What makes a better minibinder for a Microgenomates four-helix bundle protein

A phenylalanine presents its aromatic ring on the helical surface of the target, a four-helix bundle protein from the Microgenomates group. Small, greasy and charged side chains lie nearby.

Target sequence: MLNQKFDITKRCFEFGCLIVSTISKIPKTPAGYAIANQVIRSGTSVGANVVEAQDASSKKEFIRSMTIALKEARETIYWLSIINQTKLLSLAEIEACLNESKQIRSILGAIVTNSKKNS

Starting 68-residue binder: MKYAKLFEDSSSKKEAVDIAKEFIEEEKGIDVSDYPDMQVAVLFLPLLKLEGVDDEEIEDLLKKFKRQ

Co-folded model of the target and the binder:
Amino acid sequence: MLNQKFDITKRCFEFGCLIVSTISKIPKTPAGYAIANQVIRSGTSVGANVVEAQDASSKKEFIRSMTIALKEARETIYWLSIINQTKLLSLAEIEACLNESKQIRSILGAIVTNSKKNS
Amino acid sequence: MKYAKLFEDSSSKKEAVDIAKEFIEEEKGIDVSDYPDMQVAVLFLPLLKLEGVDDEEIEDLLKKFKRQ
Repeated sequence: MLNQKFDITKRCFEFGCLIVSTISKIPKTPAGYAIANQVIRSGTSVGANVVEAQDASSKKEFIRSMTIALKEARETIYWLSIINQTKLLSLAEIEACLNESKQIRSILGAIVTNSKKNS
Repeated sequence: MKYAKLFEDSSSKKEAVDIAKEFIEEEKGIDVSDYPDMQVAVLFLPLLKLEGVDDEEIEDLLKKFKRQ
């Protein structure tokens, strides 16, 4: 638990790798391209906001950046869930990415909650 | 690889972002023209890892980018 919080920046980079490698398997159709673009945007926005939060000059700024990251993690889960339900990827192809996105959302939620308590 | 060295040797954040955007758009076909600078970097660096750049170099590249 504690190590995951300290390693969240690295974990989000690894998640970016997982997103890109997973999305590369999506069928090259108009629907496939549209959804792939959405999940790449939302998924990399998670990591970008986590990195920005690590350089925050105030607790308020940290919470703001982490709250945005949490919102983007929810959107990423939404798009990955659509990929799974529509069978654009098999369960075997999407499972790791979907599970990791949910774990990242849980970690970010805990960080935001704890940060608000310690403000 | 070519883009990792160009990114590392960049003299400004703008130059680094331009290099990263060129790689992402030309090599991966992803339109990032309206992505914020940090988000371009966060996409670029994982793509370098998939090309074989190790985690230590990725971390150093991110640190340098943030300092610019």

All structures and binding effects here come from prediction, not laboratory measurement. Each round alters the binder and compares it with the parent, the best design so far.

1. Is the variant with lysine in place of Glu8 and valine in place of Ala41 predicted to bind more or less avidly? Far more avidly, and it becomes the parent. Neither position, in helices 1 and 3, steadily touches the target before or after. Binder Tyr35 gains a hydrogen bond to the backbone of target Arg41, and binder Asp55 loses a like-charge encounter with target Glu14. The effect seems indirect, and neither change can be credited alone.

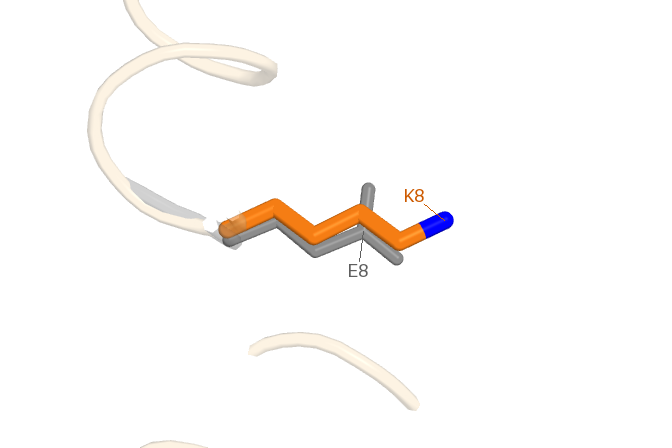
Lysine in place of Glu8, with no target residue near enough to draw; close-ups show old side chains gray, new ones orange and target residues blue. Throughout, dashed lines are the polar contacts of just the one model drawn; the text goes by what most predictions agree on, which may be fewer bonds.

2. Is asparagine in place of Gln39 a predicted improvement? No, a large step backward. From helix 3, glutamine hydrogen-bonds to the target's Arg41 backbone and Thr44 while resting against Thr44, Ser45 and Ala48. Asparagine bonds to Thr44 and Ser45 but loses the packing and the backbone bond, probably because it is a carbon shorter. A new salt bridge from binder Asp34 to target Arg41 does not compensate.

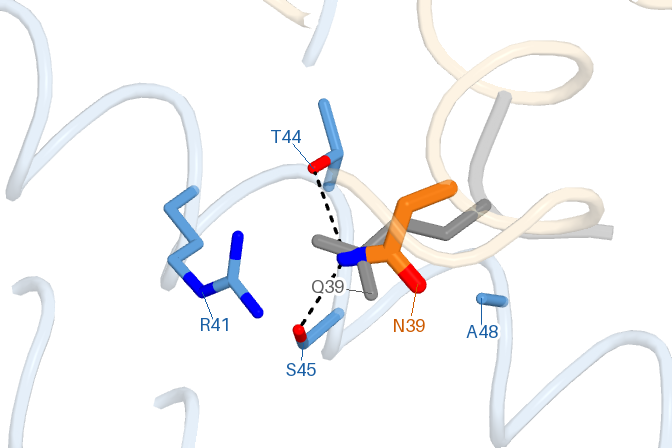
Asparagine in place of Gln39, with target Arg41, Thr44, Ser45 and Ala48.

3. Does methionine in place of Ile58 make a stronger predicted binder? No, a weaker one. Both side chains reach from helix 4 to target Phe13, so the contacts leave the loss unexplained.

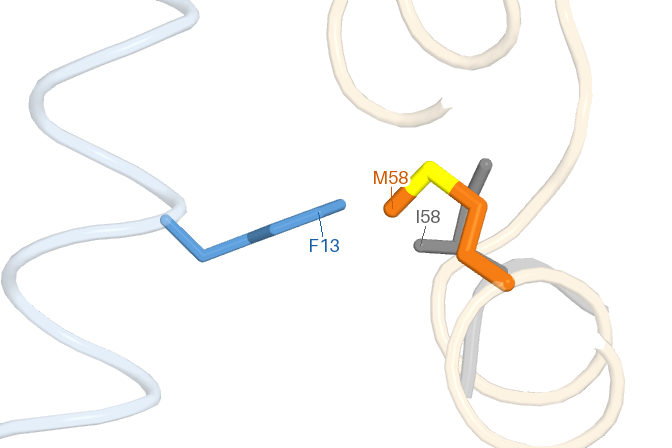
Methionine in place of Ile58, with target Phe13.

4. With glutamate in place of Met38, would the modelled complex be more or less stable? Far less stable. Methionine, in helix 3, lies across target Ala48, Val51 and Glu52. Glutamate abandons those contacts and brings negative charge near target Asp55, while binder Lys66 leaves target Val51. This partly greasy, partly acidic patch seems ill suited to another acid.

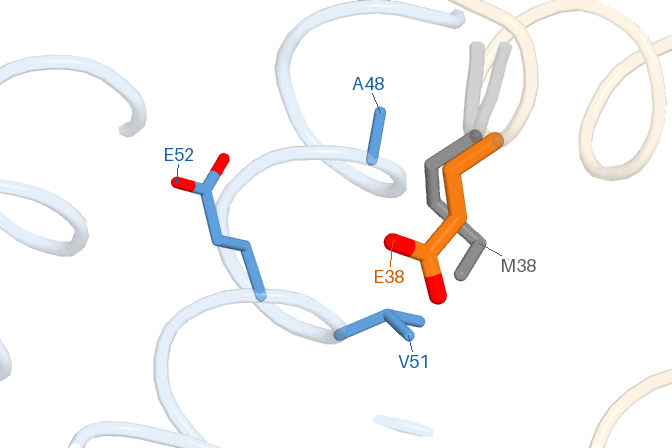
Glutamate in place of Met38, with target Ala48, Val51 and Glu52.

5. Does leucine in place of Tyr35 hurt or help predicted binding? It hurts greatly. This loop tyrosine leans on target Arg41 and hydrogen-bonds to its backbone. Leucine has neither ring nor hydroxyl, which may explain why the variant cannot be placed reliably on the target.

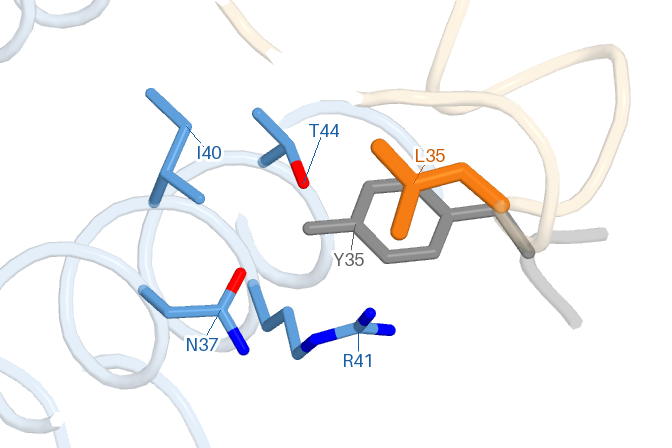
Leucine in place of Tyr35, with target Asn37, Ile40, Arg41 and Thr44.

6. Does predicted binding get worse or better with leucine in place of Gln39 and valine in place of Lys49? Much worse, and the binding arrangement becomes uncertain. Leucine cannot make glutamine's hydrogen bonds, and valine is shorter than the helix 3 lysine that lay against target Phe13 and Cys17. Either change could be responsible.

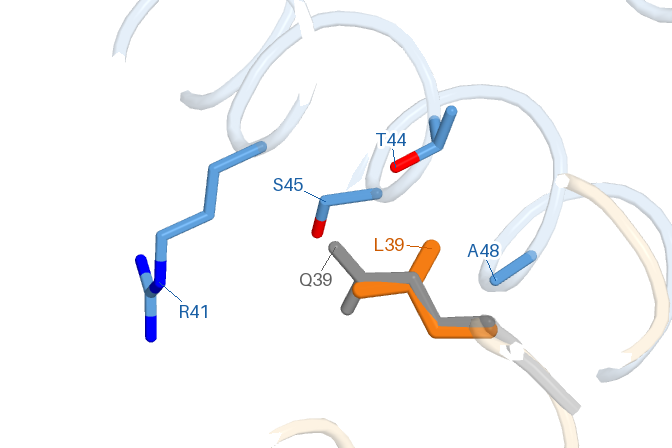
Leucine in place of Gln39, overlaid on the parent's pose, with target Arg41, Thr44, Ser45 and Ala48.

7. With glycine in place of Tyr35 and glutamate in place of Leu45, is the binder expected to hold more or less avidly? Far less avidly, with no dependable docking position. Glycine removes the side chain that met target Arg41, and glutamate puts charge where a helix 3 leucine touched target Phe13. Both are plausible costs, but they cannot be separated.

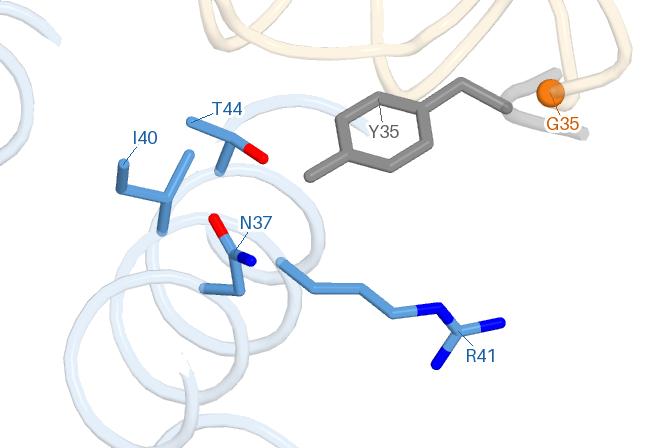
Glycine in place of Tyr35, overlaid on the parent's pose, with target Asn37, Ile40, Arg41 and Thr44.

8. Is arginine in place of Leu43 an improvement in the prediction? No, a major setback. Leucine, in helix 3, nestles against target Ile40 and Thr44. Arginine instead meets target Ser45 and Ala48, hydrogen-bonding to the serine, and the binder shifts. New contacts form, but binder Ile30 leaves target Ile40 and binder Tyr35 releases target Arg41. A long, charged side chain apparently does not fit leucine's seat.

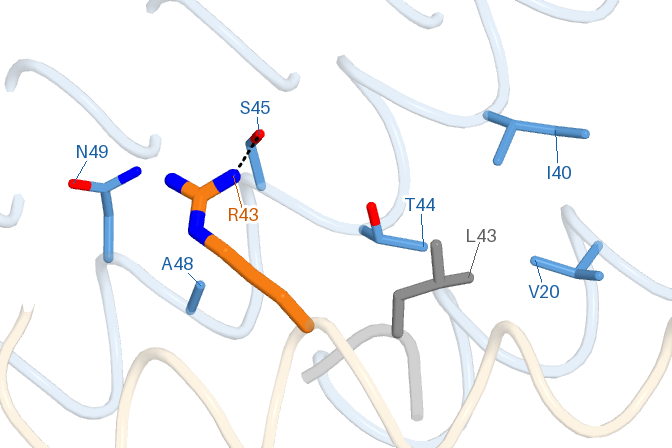
Arginine in place of Leu43, with target residues including Ile40, Thr44, Ser45 and Ala48.

9. Is the variant with alanine in place of Gln39 computed to bind more strongly? No, far more weakly, and its placement is unreliable. A methyl group offers neither glutamine's reach nor its hydrogen bonds, suggesting that glutamine helps anchor the binder.

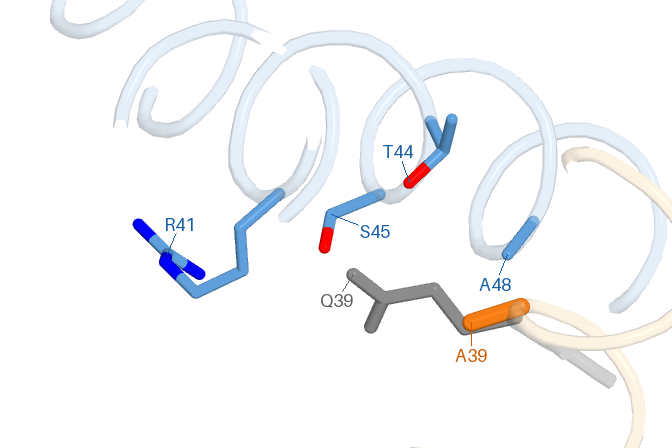
Alanine in place of Gln39, with target Arg41, Thr44, Ser45 and Ala48.

10. Would phenylalanine in place of Lys66 make the predicted complex more or less stable? Much less stable. The helix 4 lysine touches target Val51 and forms a salt bridge with target Asp55; the ring keeps only the Val51 contact. Despite added packing at target Val20 and Ser21, binder Ile30's contact and Tyr35's hydrogen bond also go. The positive charge probably matters here.

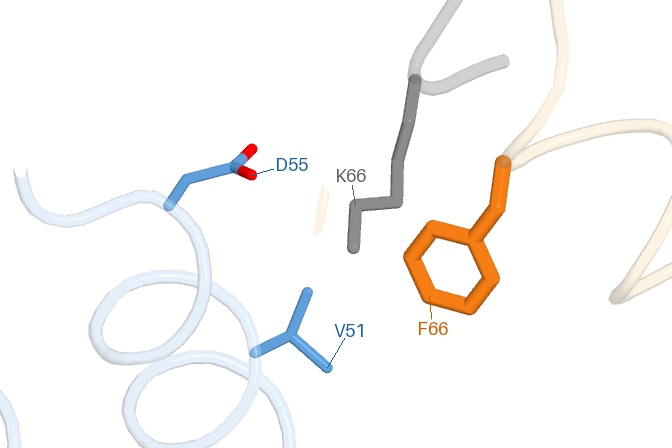
Phenylalanine in place of Lys66, with target Val51 and Asp55.

11. Do histidine in place of Met38 and methionine in place of Leu45 hurt or help modelled binding? They hurt badly. Met45 still touches target Phe13, but His38 keeps only target Ala48, and binder Lys66 loses target Val51. The thinner packing points to position 38, though neither change is tested alone.

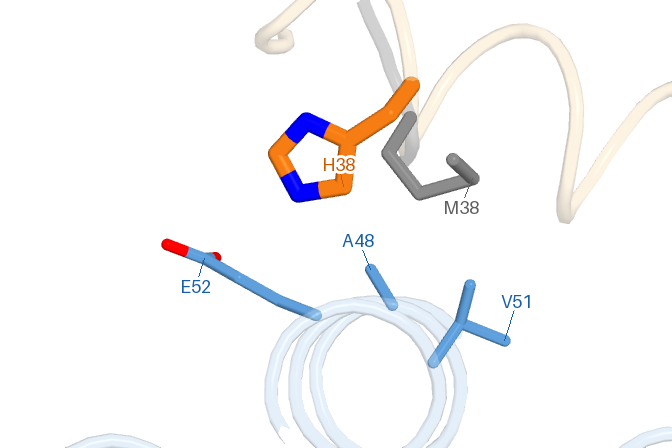
Histidine in place of Met38, with target Ala48, Val51 and Glu52.

12. Is binding predicted to get worse or better with arginine in place of Lys49? Better, and this is the new parent. Arginine preserves the packing on target Phe13 and Cys17 and adds a salt bridge to target Glu14. That pairing likely supplies the gain, even though binder Asp55 again sits near the same acid.

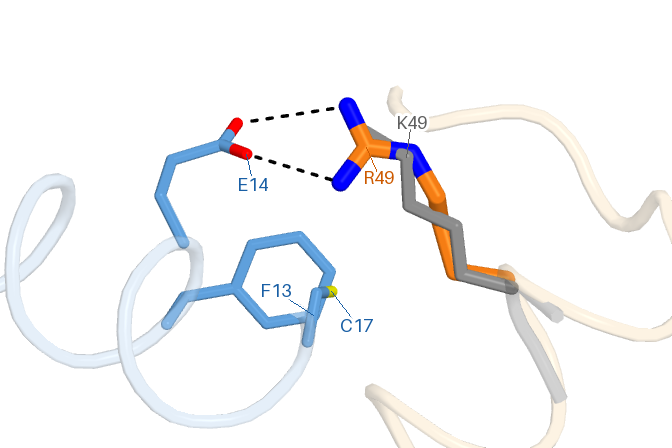
Arginine in place of Lys49, with target Phe13, Glu14 and Cys17.

13. Does glutamine in place of Leu47 give more or less avid predicted binding? Far less avid, with no trustworthy pose. The helix 3 leucine covers target Val20, and a polar amide is presumably a poor substitute while this parent relies on that greasy contact.

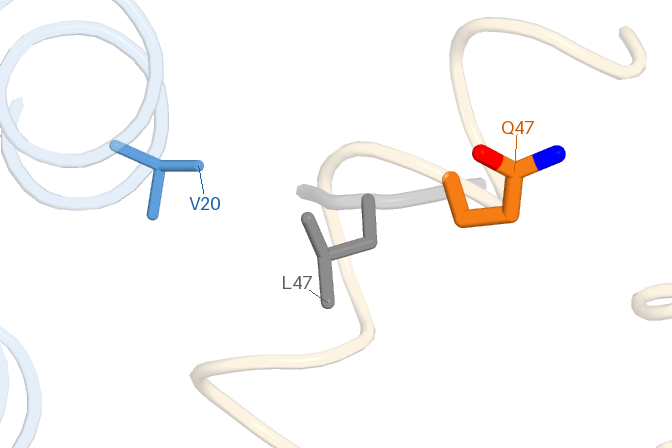
Glutamine in place of Leu47, with target Val20.

14. Is isoleucine in place of Pro46 expected to improve on the parent? Yes, an improvement, and it is carried forward. Isoleucine keeps proline's contacts with target Phe13, Gly16 and Cys17 and extends to Val20. It probably fills the space over the glycine better, and it may steady helix 3 by restoring a backbone NH. The gain comes despite binder Ile30 leaving target Ile40 and binder Val42 leaving target Thr44 and Gly47.

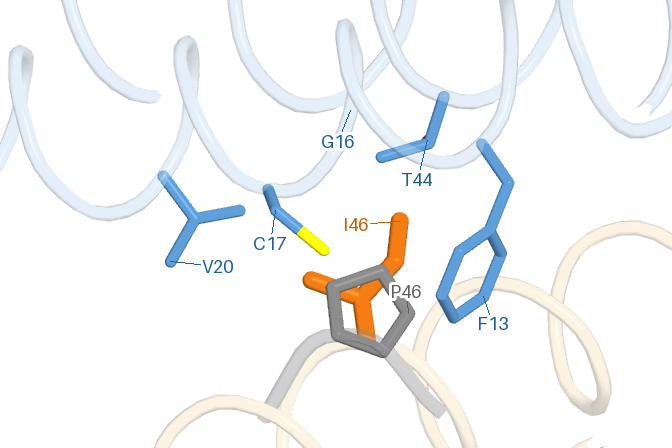
Isoleucine in place of Pro46, with target Phe13, Gly16, Cys17, Val20 and Thr44.

15. Do leucine in place of Tyr35 and methionine in place of Gln39 make a stronger binder in the model? No, a weaker one. Both new side chains touch target Arg41, and methionine also meets target Ser45 and Ala48, but the hydrogen bonds from both positions vanish. Packing alone seems unable to replace them.

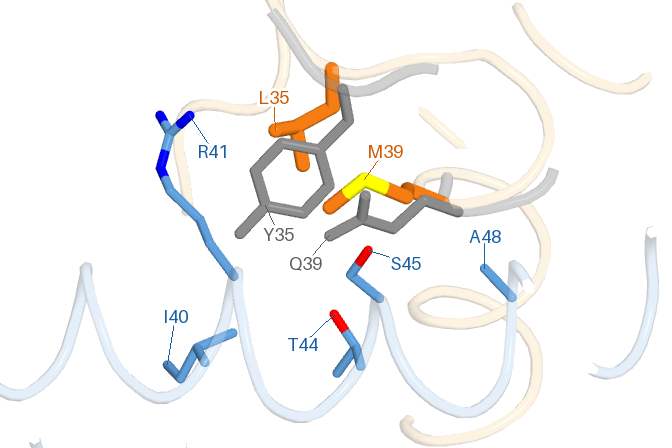
Leucine in place of Tyr35 and methionine in place of Gln39, with target Ile40, Arg41, Thr44, Ser45 and Ala48.

16. With glutamine in place of Leu47 in the present parent, would the computed complex be more or less stable? About equally stable, so the parent stays. Leucine and glutamine now only graze target Val20. The parent differs from that of round 13 solely by Ile46, which appears to have taken over covering the valine.

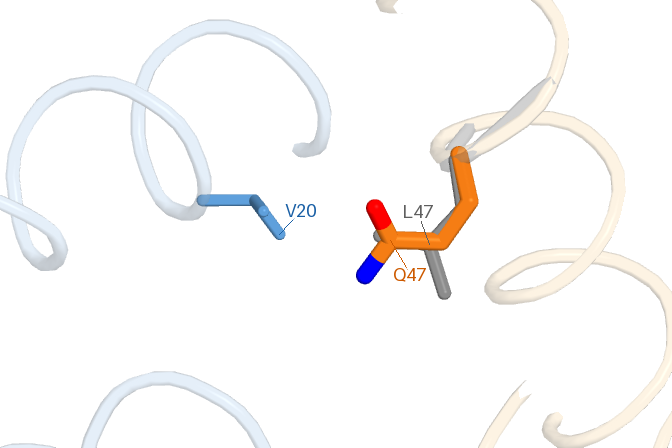
Glutamine in place of Leu47, with target Val20.

17. Do asparagine in place of Arg49 and glutamate in place of Asp55 hurt or help predicted binding? Neither, and they are not kept. Asn49 still touches target Phe13 and Cys17 but loses the bridge to Glu14. Glu55, in helix 4, remains near that acid yet packs against target Lys10 and forms a salt bridge with it. One bridge may offset the other.

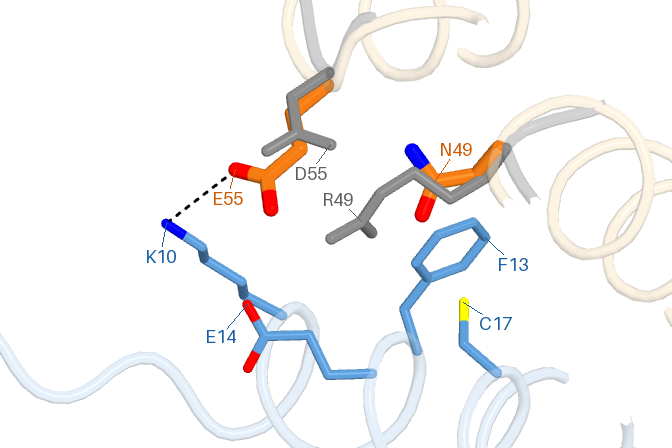
Asparagine in place of Arg49 and glutamate in place of Asp55, with target Lys10, Phe13, Glu14 and Cys17.

The best design comes from round 14 and carries Lys8, Val41, Ile46 and Arg49. Its interface is confidently modelled, and its predicted binding is far better than the starting design's.

Final sequence: MKYAKLFKDSSSKKEAVDIAKEFIEEEKGIDVSDYPDMQVVVLFLILLRLEGVDDEEIEDLLKKFKRQ

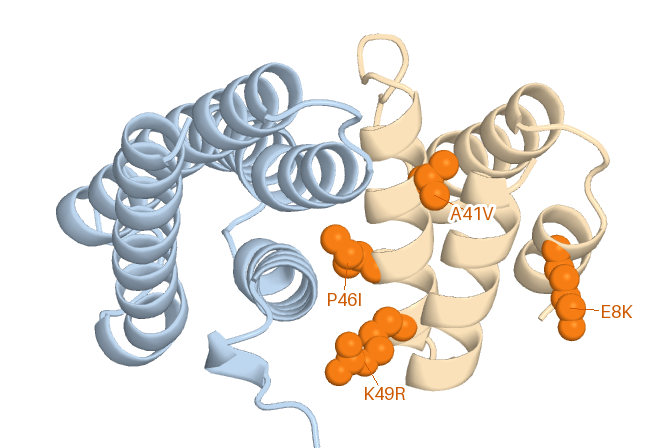
The final complex, with the target pale blue, the binder pale orange and side chains that differ from the start as orange spheres.

The predictions favor a binder that covers target Phe13 and its neighbors with nonpolar side chains: isoleucine at 46, flanked by Leu45, Leu50 and Ile58. Further along, they favor binder Tyr35 and Gln39 for hydrogen bonds to the target's Arg41 backbone, with the glutamine also bonding to Thr44, and binder Met38 across target Ala48, Val51 and Glu52. Positive charges suit the target's acids, with binder Arg49 facing Glu14 and binder Lys66 facing Asp55. The Lys8 and Val41 pair is worth keeping despite making no steady contact.

The predictions argue against shortening Gln39, removing the hydrogen-bonding groups at 35 and 39, or placing an acid at 38, arginine at 43, methionine at 58 or phenylalanine at 66. Glutamine at 47 is tolerated only once Ile46 covers target Val20.